Biochemist: The target is a SAM-dependent methyltransferase from Bdellovibrionales: MNTISFSENAEGYLIPLEGTVALCSLKDATSEAEKWVSEQNMSISNEIVVLGLGAGFHIRALQEAHPGLKIHIVECRDQLAPIYKKQIQSVIENYSCYHNLEELLSSELFERTITKSLPVYFFRQCWGMQEDLFYSLWKNLTGRSVYAIARHFANLGLEIDETTLATLKTTEAPLTIRDATDIIINSKTPEARAQRSYFEALKELIK

The starting minibinder is: MKKKNEFKILKKVPKFFLKFLIYFLENDIQFLLQDISYYSEDSEDNKEDKEKIKELKELLELIKELKEI

Folding the sequences together gives this model.
């Protein structure tokens, strides 16, 4: 049940609720967003992905703290479009709504994320009741599914053979850095084999 | 134990892959930080996540050092 309702806070801003879950603080949304921004280890990248719109307070706070930052907002709930249009569109032009994983995987944003290694941020409260879908989007944007990690490796010139990919179990758990290293160590392609001893040494650092 | 000696072998890991590992680890750390904030900042339940973040940050710094070599 994905009913979205809105509550107006003391400053006149609409705060969306998904069922009974408020997508940000009903009481202290501005302070909450500023705290969230202060906790982010922002890279020197000029371009990021943010998973979840919420009420947009964290998006505005990011823009205020980092005025040149290009932000791609990713949502999955059409009912939040009024928040984007009313309060965010004037500062952020890049807004995408994906209703399932397949829509992300076929998108230009997915290709750009792989090519540019775009950092992925989120304010977890904004996910509301859509945790499973946002988690799936996160896994794929950051290279933690079998499909996505193979795409990231291919972008780096590391082809991984289908036999090695087929031995990876499809799970809901994200691939780890150890899994990433093992994929290369176990691959049978000439490109991966040429690197094997170096990745075996790297694996000893992991853990 | 003999981590300094392993750096000679490790500097042959392709730099583009070290860059990818940095990206990978930064996203892991970010995810755990958001989980801690979301569920409870002060709870004992977050102790394992905080320790994991510390471990990931130490690894991240080692990978960054390797990339600079």
């Amino acid at each position: 049940m994905n009913t979205i309702s809105f509550s107006e806070n003391a400053e006149g801003y609409l705060i969306p609720l998904e069922g009974t879950v408020a997508l940000c603080s009903l009481k202290d949304a501005t302070s909450e967003a500023e705290k969230w921004v202060s906790e982010q280890n922002m890279s020197i990248s000029n371009e990021i992905v943010v998973l979840g719109l919420g009420a947009g307070f964290h998006i505005r706070a990011l823009q205020e703290a980092h005025p040149g930052l290009k932000i791609h907002i990713v949502e999955c709930r059409d009912q939040l479009a009024p928040i984007y249009k009313k309060q965010i569109q004037s500062v952020i032009e890049n807004y995408s709504c994906y209703h399932n994983l397949e829509e992300l995987l076929s998108s230009e944003l997915f290709e750009r994320t792989i090519t540019k290694s775009l950092p992925v941020y989120f304010f977890r409260q904004c996910w509301g009741m859509q945790e499973d879908l946002f988690y799936s989007l996160w896994k794929n944007l950051t290279g933690r599914s079998v499909y996505a990690i193979a795409r990231h490796f291919a972008n780096l010139g590391l082809e991984i053979d289908e036999t090695t990919l087929a031995t990876l179990k499809t799970t809901e758990a994200p691939l780890t850095i150890r899994d990433a290293t093992d994929i290369i160590i176990n691959s049978k392609t000439p490109e991966a084999r040429a690197q094997r001893s170096y990745f075996e040494a790297l694996k000893e650092l992991i853990k | 134990m003999k981590k300094k000696n392993e750096f000679k072998i490790l500097k042959k890991v392709p730099k583009f892959f070290l860059k990818f590992l940095i990206y990978f680890l930064e996203n892991d750390i970010q995810f755990l930080l958001q989980d801690i904030s979301y569920y409870s900042e002060d709870s004992e339940d977050n102790k394992e996540d905080k320790e994991k973040i510390k471990e990931l940050k130490e690894l991240l710094e080692l990978i960054k050092e390797l990339k600079e070599i």

Structural biologist: Nothing here has been measured; the structures and all effects on binding are computed predictions.

Biochemist: Do the binder substitutions E6D, V13A, F17P and F20Y cost us anything in binding?

Structural biologist: No, predicted binding holds about level, so the starting design stays. In binder helix 2, Y20 keeps the old ring's contacts with target H152, F153 and L156 and adds I149. P17 gives up target L156 and L158 but retains F199 and reaches I184, while A13 still meets target Y198. The gains and losses may cancel.

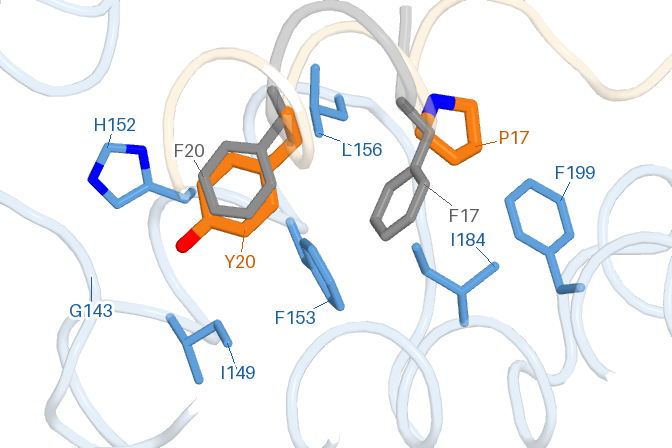
Binder F20Y and F17P, with old side chains in gray, new ones in orange, and target residues including H152, F153 and F199 in blue. Only one of the repeated predictions is pictured each time, with dashes for its possible hydrogen bonds; the discussion ignores those that don't recur across predictions.

Biochemist: Is the P14L, F20W and Y23W variant predicted to improve on the best design so far?

Structural biologist: No, it is a large predicted step backward. W20 leaves the target's H152, F153 and L156 for A180, although W23 still hydrogen-bonds to the target's L118 backbone. Binder position 14 loses target Q195. Removing that loop proline might change how helix 2 sits, but no single substitution can be blamed.

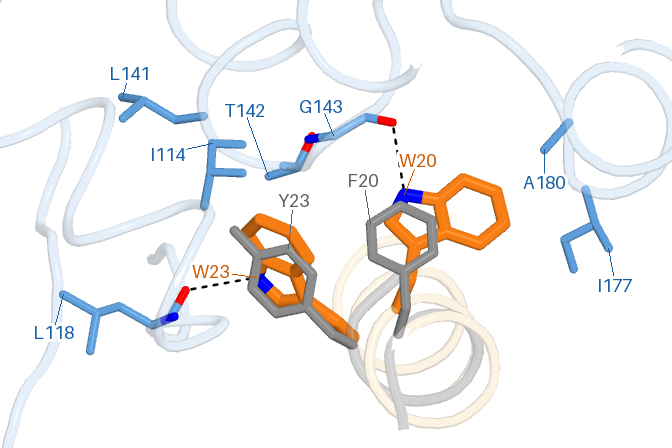
Binder Y23W and F20W with target L118, L141, T142 and A180.

Biochemist: What happens to binding with E6Q, I9V, F20V and Y39F?

Structural biologist: It is predicted to fall sharply. V20 keeps target F153 but loses H152 and L156, and binder V13 loses target Y198. Valine is probably too short to cover the patch the ring occupies, and a new salt bridge from binder D35 to target R124 does not appear to compensate.

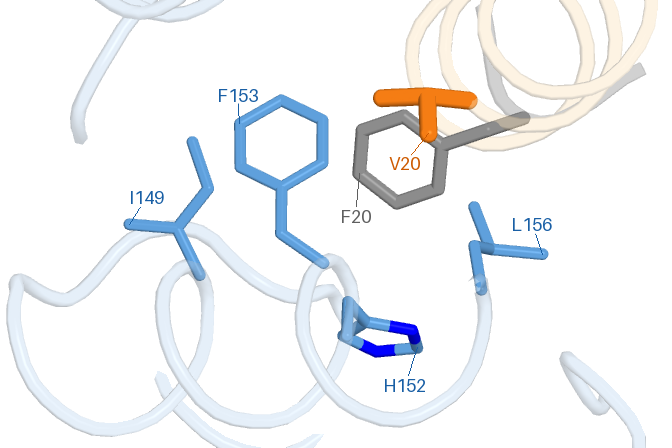
Binder F20V with target I149, H152, F153 and L156.

Biochemist: How do F17Q, F24I, N27Y and Y38T affect recognition of the target?

Structural biologist: Predicted recognition suffers badly. The binder cannot be placed reliably, so its new contacts are unknown. Beforehand, F17 lies against target L156, L158 and F199, F24 against R144, T176 and I177, and Y38 against R124 and Q125, while N27 bonds to the target's V120 backbone. Disturbing them together may remove too much support.

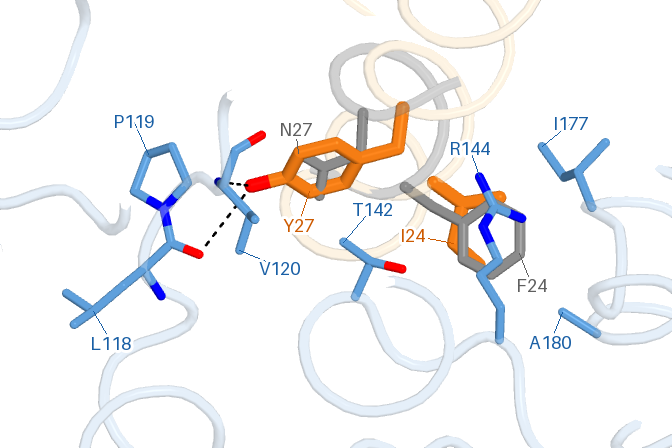
Binder N27Y and F24I with target V120, T142, R144 and I177.

Biochemist: True or false: N27Q, Y39R and L59D make it a weaker binder.

Structural biologist: False, it is predicted to be stronger, and all three are carried forward. The longer Q27 keeps the hydrogen bond to the target's V120 backbone and also reaches P119. In helix 3, D59 trades target L205 for K207, bonding to its backbone, and binder E58 gains a salt bridge to that lysine. R39 has no lasting target partner. Either the position 27 or the helix 3 contacts could explain the gain.

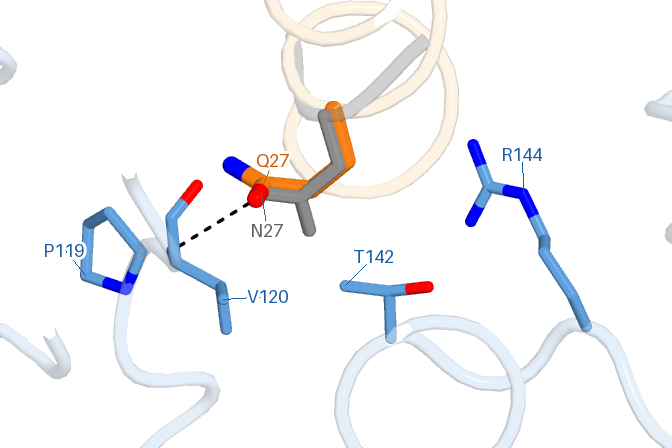
Binder N27Q with target P119, V120 and T142.

Biochemist: With F20W, L21I, Y23W and Q34E, would you call the result stronger or weaker?

Structural biologist: Stronger, by prediction, and it becomes the best design so far. W20 covers target I149, H152, F153 and L156 and hydrogen-bonds to H152, which a phenylalanine ring cannot do. W23 bonds to the target backbone at S117 and L118 instead of L118 and L141. I21 adds target L202, and E34 keeps its hydrogen bonds to target W36 and the R124 backbone while settling against F123 and R124. The same tryptophans fare badly alongside P14L, so their value seems to depend on the surrounding sequence.

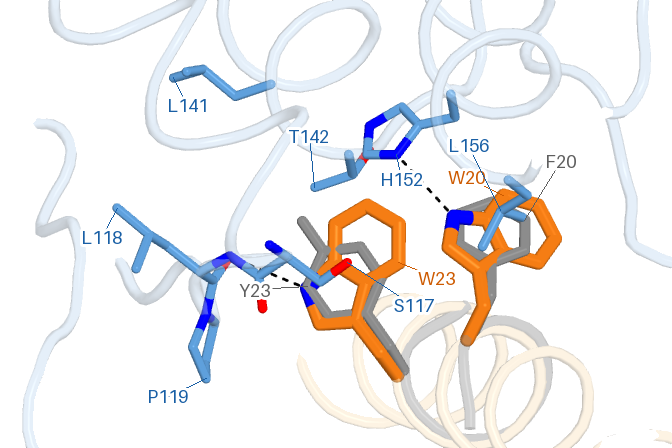
Binder Y23W and F20W with target S117, L118, H152 and L156.

Biochemist: Is there a binding cost to E6Q, F7Y, F24K and E26H?

Structural biologist: Yes, predicted binding drops. K24 gains a hydrogen bond to the target's G143 backbone, but it loses the ring's packing against R144 and T176 and puts a positive charge beside that arginine. This is the likeliest cause, since the other substituted positions at most graze the target.

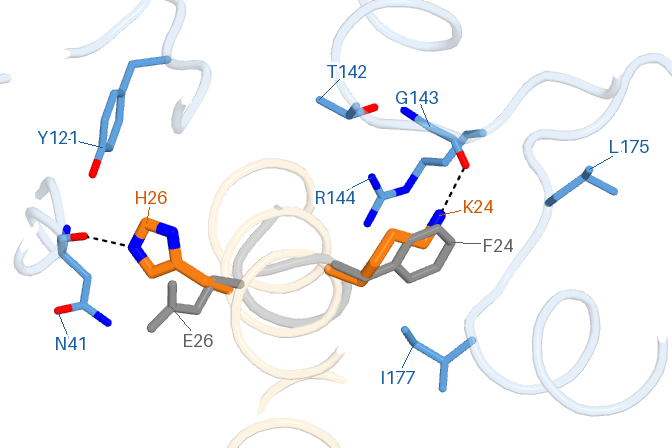
Binder F24K and E26H with target N41, Y121, G143 and R144.

Biochemist: Would V13H, F17Y, F31M and E34K be an improvement?

Structural biologist: No, the prediction is far worse. K34 loses the hydrogen bonds to target W36 and the R124 backbone, and now faces that arginine with a like charge. Y17 and M31 keep their predecessors' partners. H13 gains a bond to target Q195, but binder I9, K12 and P14 all lose target Y198. The charge reversal is a plausible contributor.

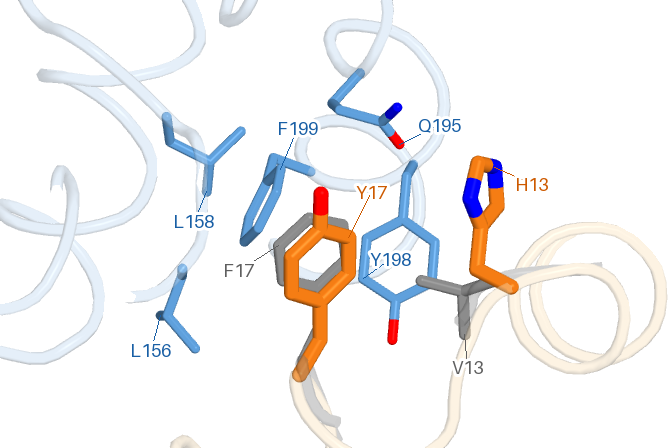
Binder F17Y and V13H with target L156, Q195, Y198 and F199.

Biochemist: Where does binding go in the F16W, E34N and Y38A variant?

Structural biologist: It is expected to go down steeply. A38 loses the tyrosine's contacts with target R124 and Q125. N34 still bonds to target W36 but no longer rests against F123 and R124. W16 adds target F153 and L158, apparently too little to offset the losses at the other end of helix 2.

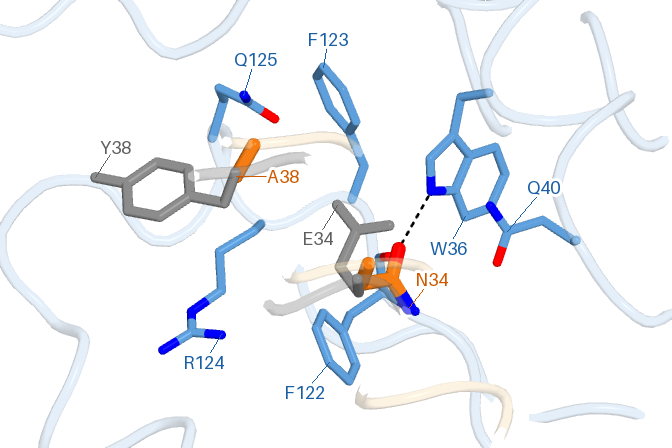
Binder E34N and Y38A with target W36, F122, R124 and Q125.

Biochemist: What do L25Y, Q30L, Y38D and E55Q do to recognition?

Structural biologist: Modelled recognition is much poorer. Leucine cannot make binder Q30's hydrogen bonds to target Q40 and the N41 backbone, and D38 keeps target R124 but loses Q125. Y25 and Q55 keep the same partners, so I suspect the lost polar contacts at 30 or the missing ring at 38.

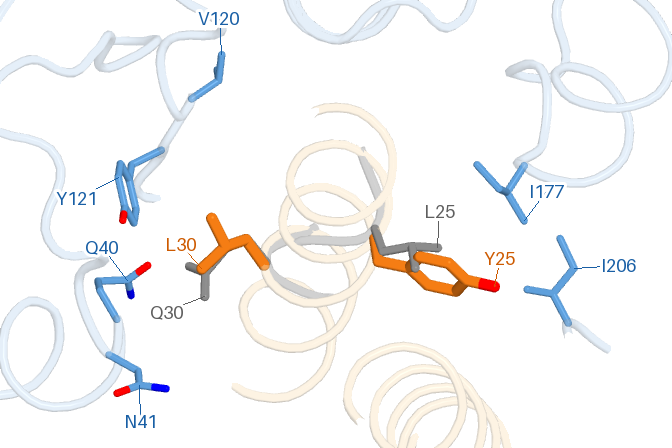
Binder Q30L and L25Y with target Q40, N41, Y121 and I177.

Biochemist: True or false: E6A, E26L, Y38F and L62K weaken binding.

Structural biologist: False; predicted binding barely shifts, and the substitutions are not kept. F38 meets target R124 and Q125 just as tyrosine does, suggesting that the ring matters more than the hydroxyl. A6 removes a like-charge pairing with target E204, and K62 bonds to the target's L205 backbone, yet there is no clear net benefit.

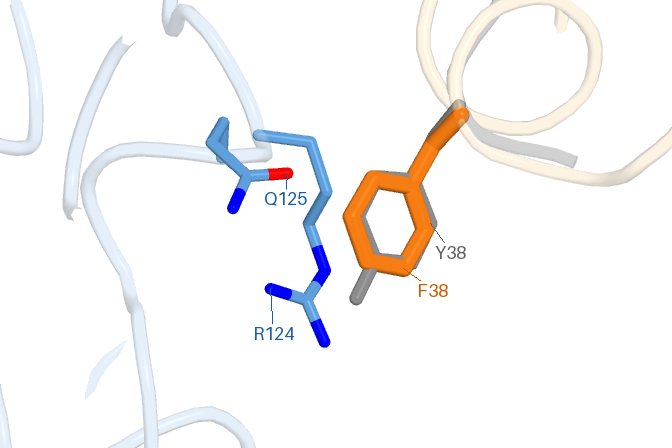
Binder Y38F with target R124 and Q125.

Biochemist: Would E6S, L10N, P14K and F17I give a stronger or weaker binder?

Structural biologist: Much weaker, the prediction says. In helix 1, L10 lies against target A201, L202 and L205, and asparagine abandons that nonpolar surface for a hydrogen bond to Q195. I17 loses target L156 and Q195, and binder I9, K12 and V13 also lose contacts. Helix 1 may be less well seated.

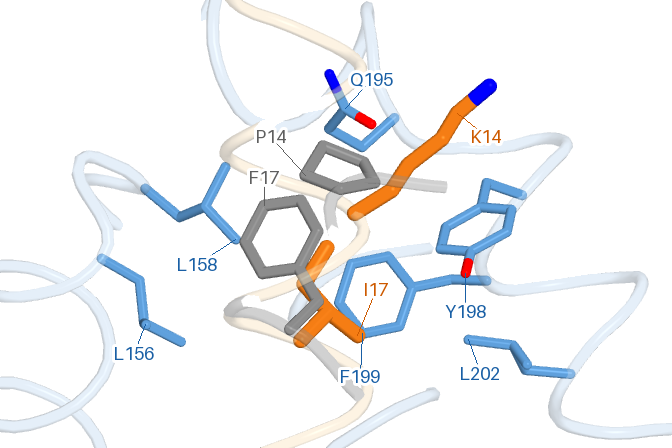
Binder F17I and P14K with target L156, L158, Y198 and F199.

Biochemist: Do we lose any binding with L10Y, F16Y, E34W and E58L?

Structural biologist: Yes, the computed loss is large. W34 touches target F122 and R124 but lacks glutamate's hydrogen bonds to W36 and the R124 backbone. Both tyrosines retain the earlier contacts, and position 58 stays off the target. Bulk at 34 seems a poor replacement for those polar interactions.

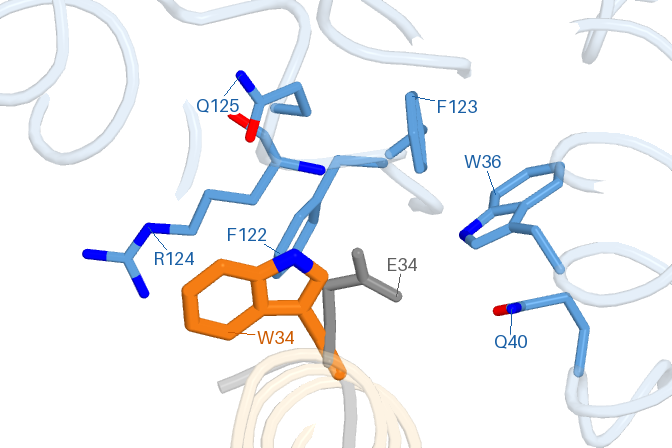
Binder E34W with target W36, F122, F123 and R124.

Biochemist: Does the K3R, F24H and E34D variant beat the best design so far?

Structural biologist: No, it is predicted to be far behind. D34 keeps the negative charge but holds only target F122, losing W36, F123 and R124, so reach probably matters as well as charge. H24 keeps the phenylalanine's partners and adds hydrogen bonds, but binder W20 loses target I149 and L156. Either site could contribute.

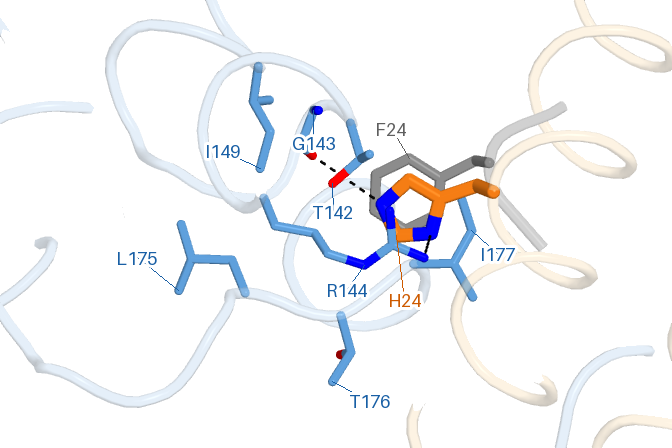
Binder F24H with target G143, R144, T176 and I177.

Biochemist: What happens to binding with V13G, D35M, I63F and K67Y?

Structural biologist: It is predicted to rise, and all four are carried forward. Binder D35 has no stable target contact, whereas M35 lies against target F122 and R124. In helix 3, F63 fits against target L202 and I206, which isoleucine only brushes. G13 nearly lets go of target Y198, and Y67 stays clear of the target. The added nonpolar packing at 35 and 63 is the likely source, though neither is tested alone.

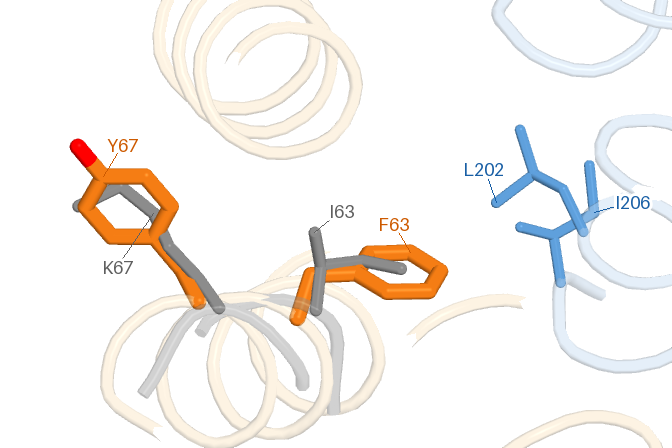
Binder I63F and K67Y with target L202 and I206.

Biochemist: How well is the target recognised after K3Y, W20M, F24E and Y38Q?

Structural biologist: Far less well, by prediction. M20 loses target I149, F153 and L156 and the hydrogen bond to H152, while Q38 loses target Q125. E24 keeps its neighbours but forms no salt bridge with target R144, and Y3 still meets target L205. Stripping aromatic rings from helix 2 probably accounts for the decline.

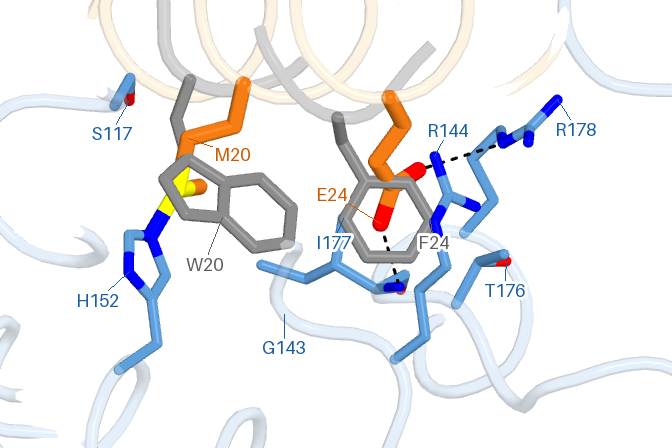
Binder F24E and W20M with target R144, H152, T176 and I177.

Biochemist: True or false: E6L, W20V, F31I and E55W reduce binding.

Structural biologist: True, and the predicted reduction is large. V20 merely skims target L156, leaving the tryptophan's patch largely bare, much as in the earlier valine variant. I31 retains target F122, Y135 and W138, but W55 hardly reaches target K207, and binder E34 loses packing against target F123 and R124. Position 20 is the leading suspect.

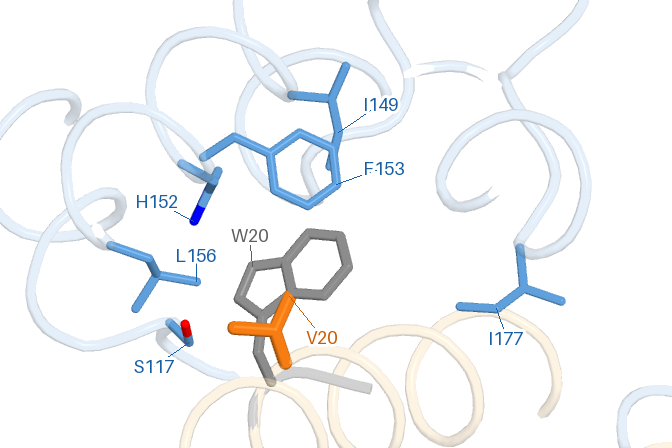
Binder W20V with target I149, H152, F153 and L156.

Biochemist: Stronger or weaker with L10P, L18M, F24H and E55T?

Structural biologist: Weaker, in the prediction. P10 loses target Y198, L202 and L205, and binder K3 and E6 lose contacts too, as might follow from a proline disturbing helix 1. M18 picks up target L202, and T55 keeps K207. H24 retains the ring's contacts and adds a hydrogen bond to target R144, so the contacts do not explain any cost there.

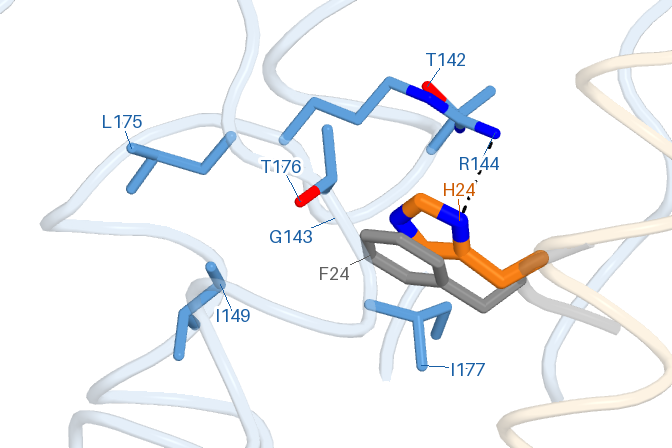
Binder F24H with target R144, T176 and I177.

Biochemist: Which design is best overall?

Structural biologist: The one carrying V13G, F20W, L21I, Y23W, N27Q, Q34E, D35M, Y39R, L59D, I63F and K67Y. It is predicted to bind far better than the start, with a confidently modelled interface: MKKKNEFKILKKGPKFFLKWIIWFLEQDIQFLLEMISYRSEDSEDNKEDKEKIKELKEDLELFKELYEI

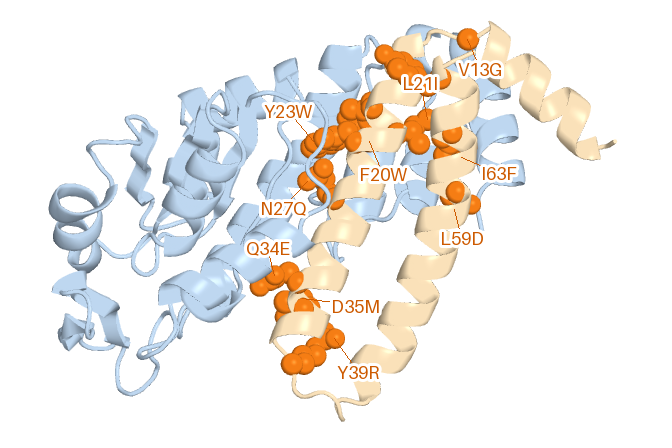
The final complex, with the target in pale blue, the binder in pale orange and side chains that differ from the start as orange spheres.

Biochemist: So what does this target want from a binder?

Structural biologist: The predictions favor an aromatic face along binder helix 2, although the substitutions come in groups, so each preference is an inference. Position 20 suits a large ring against target I149, H152, F153 and L156, and position 23 a ring that can hydrogen-bond to the target backbone around L118. Phenylalanine is favored at 24, beside target R144 and I177, and at 31, against target F122, Y135 and W138. Either tyrosine or phenylalanine serves at 38.

Between the rings, they favor polar side chains with enough reach: glutamines at 27 and 30 for the target's V120 backbone, aspartate at 28 for a salt bridge to target R144, and glutamate at 34 for target W36 and R124. Nonpolar support comes from binder M35 against target F122, and from binder L10, I21 and F63 around target L202.

They disfavor small or flexible replacements for the rings at 20 and 38, lysine at 24 or 34 beside the target's arginines, shorter or much bulkier side chains at 34, and asparagine or proline at 10.